User: The target is the bacterial bifunctional protein PyrR.

Target sequence: MEKIIIDAEQFQRTISRISHQIIEKHSSLDNLVLVGIKRRGAEIAEMLQSRIAELAQTELPLMALDITFYRDDLHLDHQDPVYTGVESQIDITGKNVILIDDVLFTGRTIRAALDALLDFGRATRIELVILVDRGHRELPIRADYVGKNIPTARTEQVQVRTQFYDGMNQVVLIRAKDE

Starting binder: PPPTAEELAQQLAELERELRRAAETADPELRELFETAAEFVEQRIAAGKDARIARRALRRYQRVYRFLRREQRRRQ

Reply: Every structure and every effect on binding described here is a computational prediction, not a measurement.

User: What does R60K do to the binder?

Reply: Predicted binding is weaker with R60K. In the starting design, R60 on helix 3 lies against the target's Y70 and forms a salt bridge with its D115. With lysine there, the binder has no reliable placement. The charge is the same, so arginine's longer reach or flat guanidinium group probably matters. The starting sequence remains the working design.

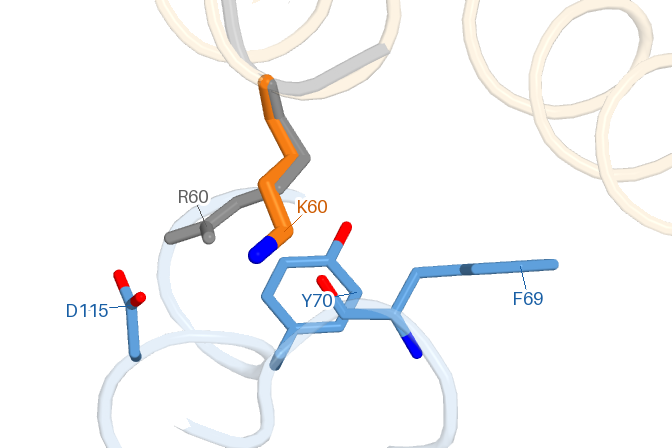
R60K overlaid on the earlier pose, with the old side chain gray, the new one orange, and target residues F69, Y70 and D115 blue. The close-ups each come from a single predicted structure, whose polar contacts are dashed; only those that persist from model to model count as bonds in the text.

User: What about A57Y?

Reply: A57Y comes out behind in the prediction. A57, on helix 3, has no consistent contact with the target, yet tyrosine leaves the binding pose uncertain. There may be too little room for a large ring, and alanine stays.

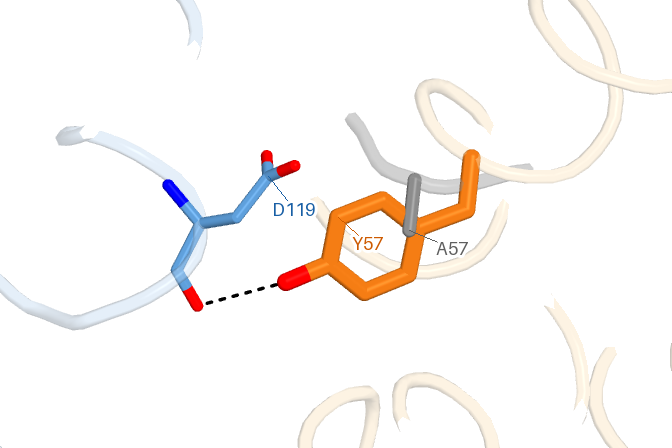
A57Y, shown with the target's D119.

User: How does L30Y fare?

Reply: Predicted binding is about the same. L30 on helix 2 touches the target's L76, whereas tyrosine finds no steady partner and the binder shifts position. That leucine contact seems dispensable, but the mutation brings no advantage and is not kept.

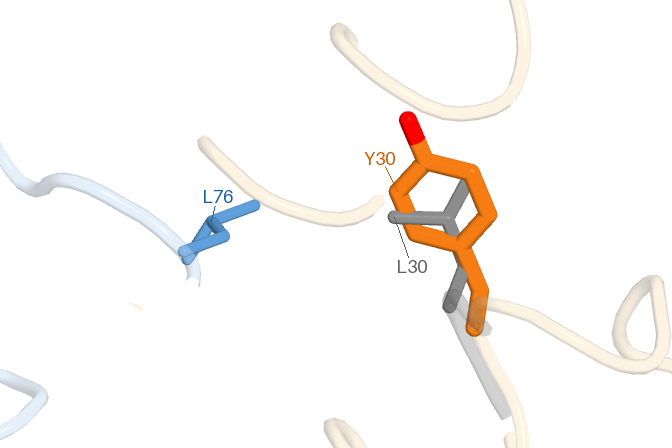
L30Y, shown with the target's L76.

User: And R60Y?

Reply: This mutant has weaker predicted binding. Tyrosine cannot reproduce arginine's salt bridge to the target's D115, and no dependable pose emerges. Since neither a ring nor lysine's charge substitutes, the site appears to favor arginine's combination of shape and charge. R60 stays.

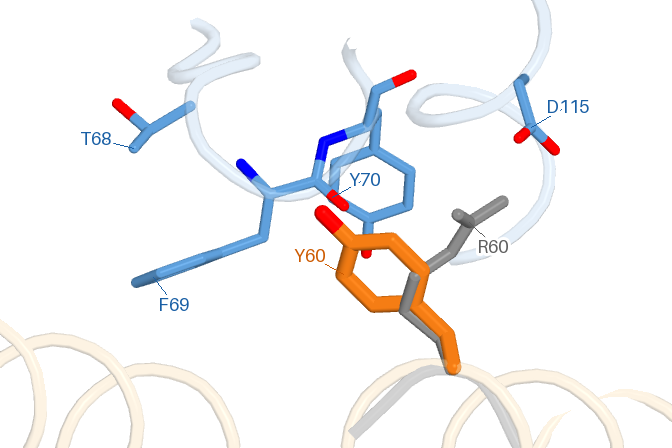
R60Y overlaid on the earlier pose, with target residues T68, F69, Y70 and D115.

User: What happens with L33F?

Reply: Predicted binding is stronger. L33 on helix 2 rests against the target's F69 and L76. Phenylalanine keeps both and also reaches the target's T68, D77 and Q79, while the binder's L68 gains contact with target L76. The broader ring plausibly covers this target loop more fully. L33F enters the working design.

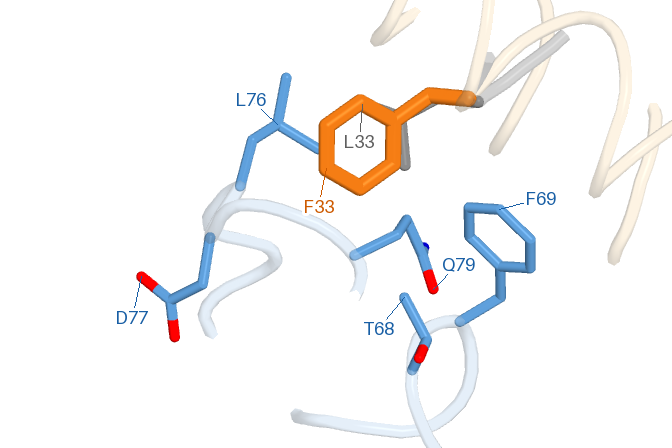
L33F among target residues T68, F69, L76, D77 and Q79.

User: How does E71D compare with that design?

Reply: It comes out behind in the prediction. E71 on helix 3 leans on the target's L76, while aspartate only grazes that residue and target H78. A new contact between the binder's Q43 and the target's Q89 does not make up the difference. Both side chains are acidic, so glutamate's extra methylene probably supplies useful reach. E71 is retained.

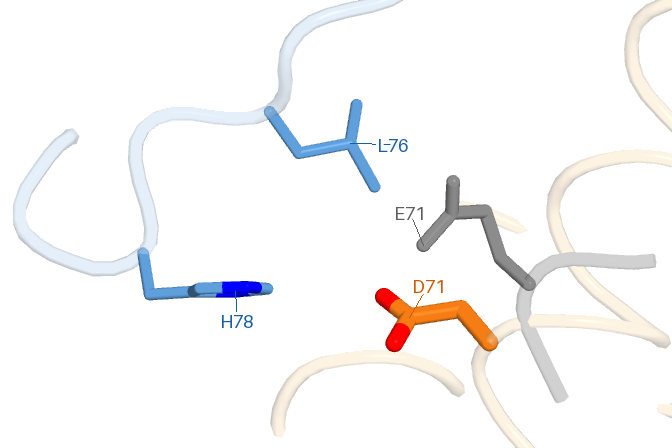
E71D with the target's L76 and H78.

User: What is the effect of R56E?

Reply: Predicted binding is far weaker. R56 on helix 3 forms salt bridges with the target's D115 and D119, hydrogen-bonds to the D115 backbone and lies against target L118. The glutamate mutant cannot be placed with confidence. Reversing the charge likely turns attraction to this acidic helix into repulsion, and the working design keeps R56.

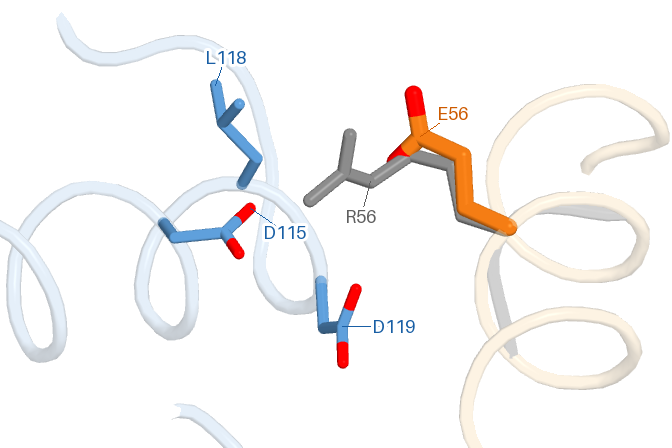
R56E overlaid on the earlier pose, with target residues D115, L118 and D119.

User: What about R44I?

Reply: R44I finishes roughly level in the prediction. R44 on helix 2 hydrogen-bonds to the target's Y70, touches its D119 and F120, and forms a salt bridge with D119. Isoleucine keeps only the packing against D119. Elsewhere, binder Q43 gains packing against target Q89, and binder Y61 against target Y70. These may compensate, or the arginine's polar bonds may add little overall. The working design is unchanged.

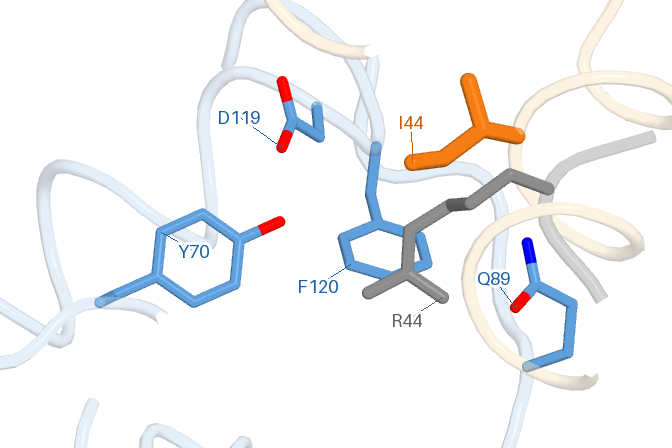
R44I with target residues Y70, Q89, D119 and F120.

User: How does F40N turn out?

Reply: It comes out ahead in the prediction. F40 on helix 2 sits against the target's D66 and F69. Asparagine gives up F69 but stays against D66 and hydrogen-bonds to it. Nearby, the binder's Q43 gains a hydrogen bond to the target's A64 backbone and contact with its F120, and binder A46 meets target Q89. A small amide probably suits the aspartate better than a nonpolar ring does, and may let the helix settle closer. The working design is now L33F+F40N.

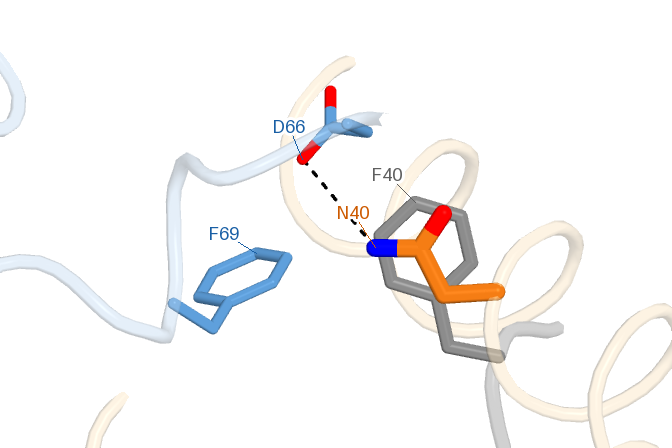
F40N with the target's D66 and F69.

User: And N40Q at that same position?

Reply: Predicted binding is weaker with glutamine. It still hydrogen-bonds to the target's D66, but its packing moves from D66 to target F69. The binder also loses Q43's bond to the target's A64 backbone, A46's contact with target Q89 and Y61's with target F69. The longer side chain seems to preserve its own hydrogen bond at the expense of the surrounding fit, so N40 stays.

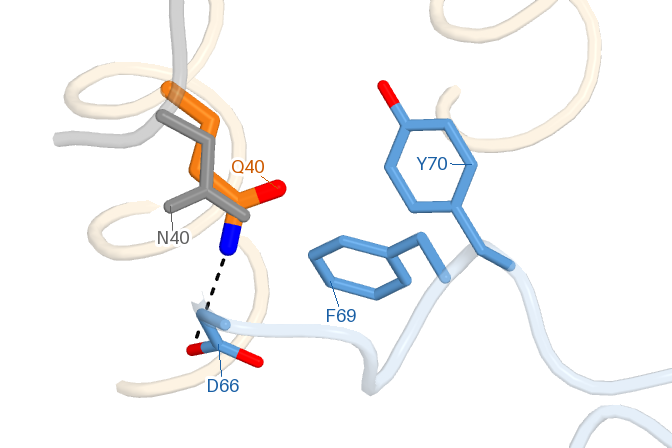
N40Q with target residues D66, F69 and Y70.

User: What does A37W do?

Reply: A37W falls far behind in the prediction. A37 on helix 2 lies directly against the target's F69, and with tryptophan no trustworthy pose is found. Alanine likely leaves space for the target's ring that a bulky indole would occupy. The mutation is dropped.

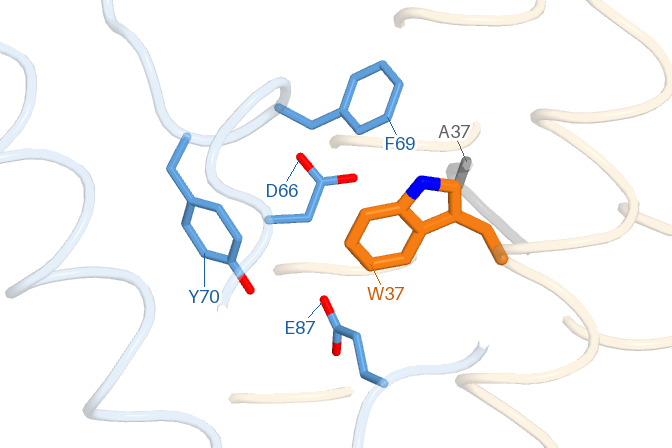
A37W with target residues D66, F69, Y70 and E87.

User: How about Q43H?

Reply: Predicted binding is much weaker. Q43 on helix 2 hydrogen-bonds to the target's A64 backbone and touches its F120. Histidine instead bonds to and rests against target Q89. Meanwhile, binder N40 loses both its hydrogen bond and its packing with target D66, and binder R44 loses its bond to target Y70. Glutamine's flexible amide appears to support a network that the stiffer ring cannot, and Q43 is kept.

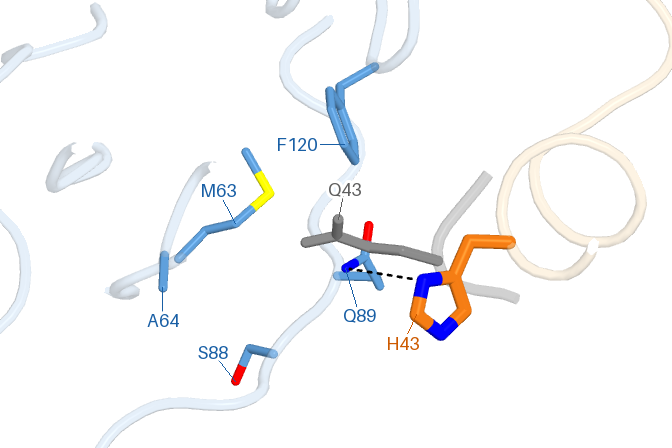
Q43H with target residues M63, A64, S88, Q89 and F120.

User: What comes of Q76R?

Reply: The mutant has stronger predicted binding. Binder position 76 is in a loop at the C-terminus, and neither glutamine nor arginine contacts the target consistently, so the contacts do not explain the gain. The working design becomes L33F+F40N+Q76R.

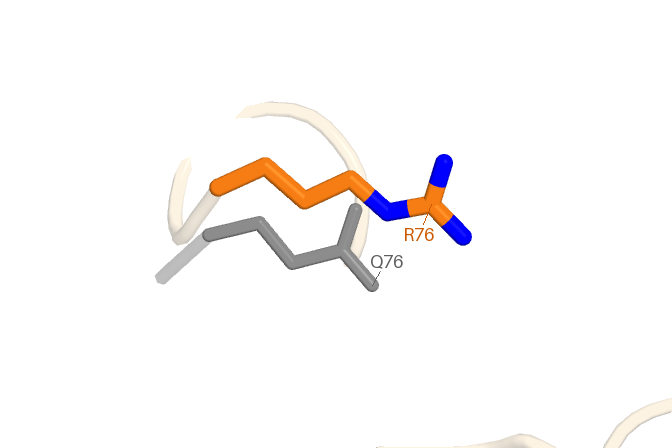
Q76R, with no target residue near enough to be drawn.

User: What happens with N40D?

Reply: N40D comes out far behind in the prediction. Asparagine's hydrogen bond and packing with the target's D66 vanish, and aspartate merely brushes target F69. Binder Q43 leaves the target's A64 and F120 to bond with its Q89, which binder A46 no longer touches. A new salt bridge from binder R60 to target D119 does not rescue the mutant. Aspartate is about the size of asparagine but lacks its hydrogen-bond donor and probably repels D66. N40 remains.

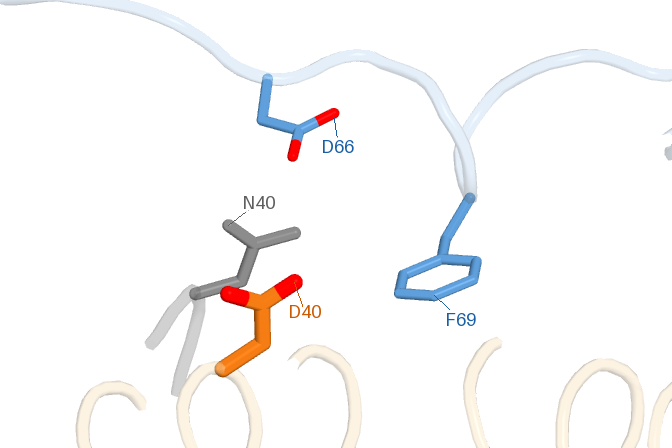
N40D with the target's D66 and F69.

User: How does V64L compare?

Reply: Predicted binding is far weaker with leucine. V64 on helix 3 contacts the target's F69, and after the mutation the binder's placement becomes unreliable. Both side chains are hydrophobic, which suggests that the fit around F69 is too tight for a longer, differently branched one. Valine stays.

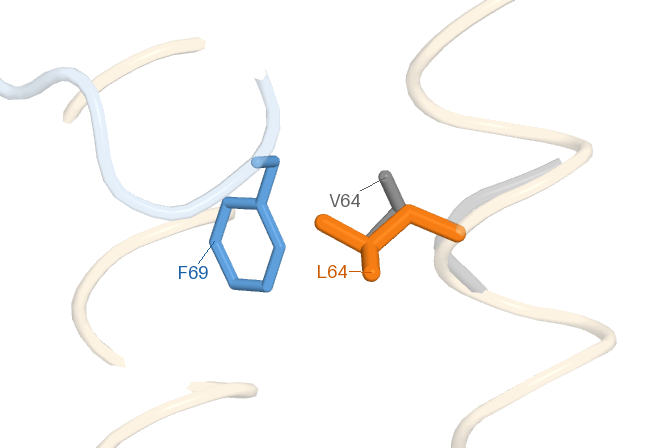
V64L overlaid on the earlier pose, with the target's F69.

User: What about E32P?

Reply: Predicted binding is essentially unchanged. E32 on helix 2 only skims the target's Q79 and D80, whereas proline rests against its P81. The binder's F33, E39 and R44 also gain packing against the target's P81, Y83 and Y70, respectively. Proline tends to strain a helix, which might cancel any benefit from the added contacts. It is not carried forward.

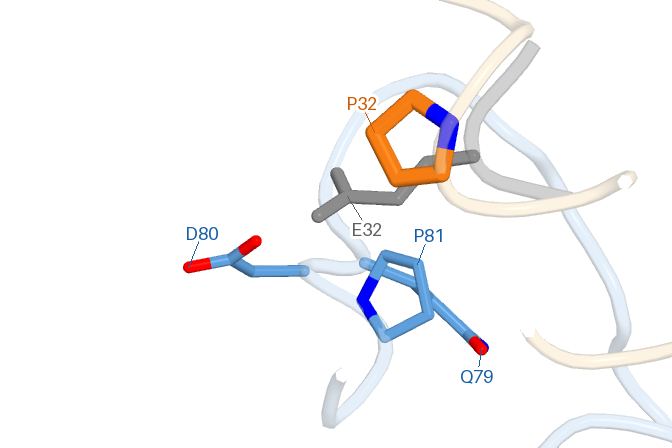
E32P with target residues Q79, D80 and P81.

User: And T36K?

Reply: The prediction puts T36K far behind. T36 on helix 2 sits against the target's F69, and the lysine mutant has no convincing pose. A long, charged side chain probably fits poorly where compact threonine meets the aromatic ring. T36 is retained.

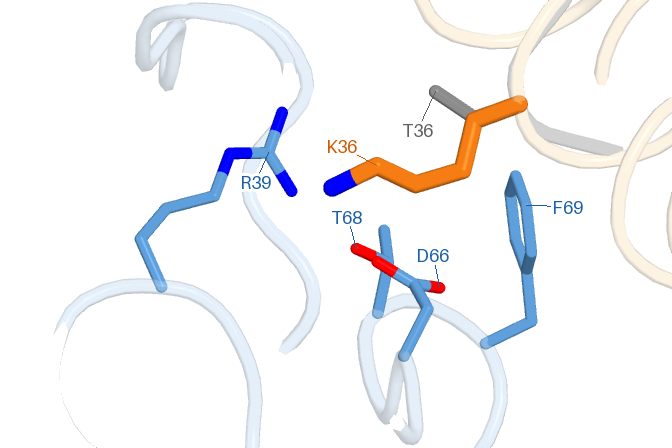
T36K overlaid on the earlier pose, with target residues R39, D66, T68 and F69.

User: Which design is best overall?

Reply: L33F+F40N+Q76R is the best. Its predicted binding is far stronger than the starting design's, and its interface is modelled with confidence.

Final binder: PPPTAEELAQQLAELERELRRAAETADPELREFFETAAENVEQRIAAGKDARIARRALRRYQRVYRFLRREQRRRR

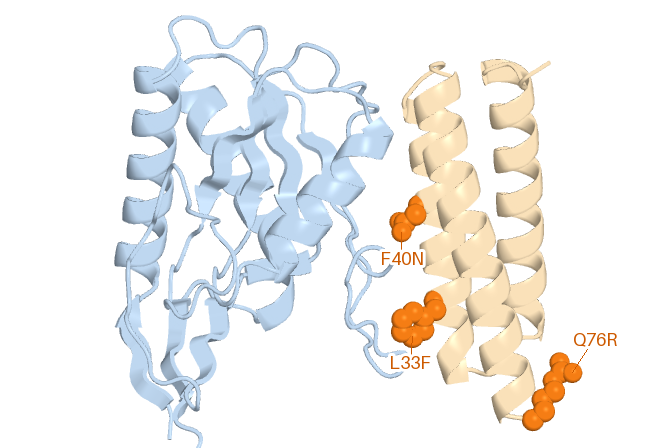
The whole final complex, with the target pale blue, the binder pale orange and the side chains that differ from the start as orange spheres.

User: What does this target want from a binder?

Reply: The predictions favor a close fit around the target's F69 and L76. On the binder, that means aromatic F33 and compact T36, A37 and V64, with Y61, F67, L68 and E71 completing the contact with this loop. At position 71, glutamate is preferred to the shorter aspartate.

Opposite the target's acidic D115 and D119, they favor arginine at binder positions 56 and 60, and even lysine falls short at 60. Along helix 2, they favor neutral amides of particular lengths: N40 to hydrogen-bond with target D66, and Q43 to reach the target's A64 backbone. Arginine at binder position 76 is also favored, though no contact shows why, while positions 30, 32 and 44 each tolerate the one substitution tried.

The predictions argue against added bulk at binder positions 36, 37, 57 and 64, negative charge at 40 or 56 where the binder faces target aspartates, and replacements such as N40Q or Q43H that make a hydrogen bond of their own while their neighbors lose theirs.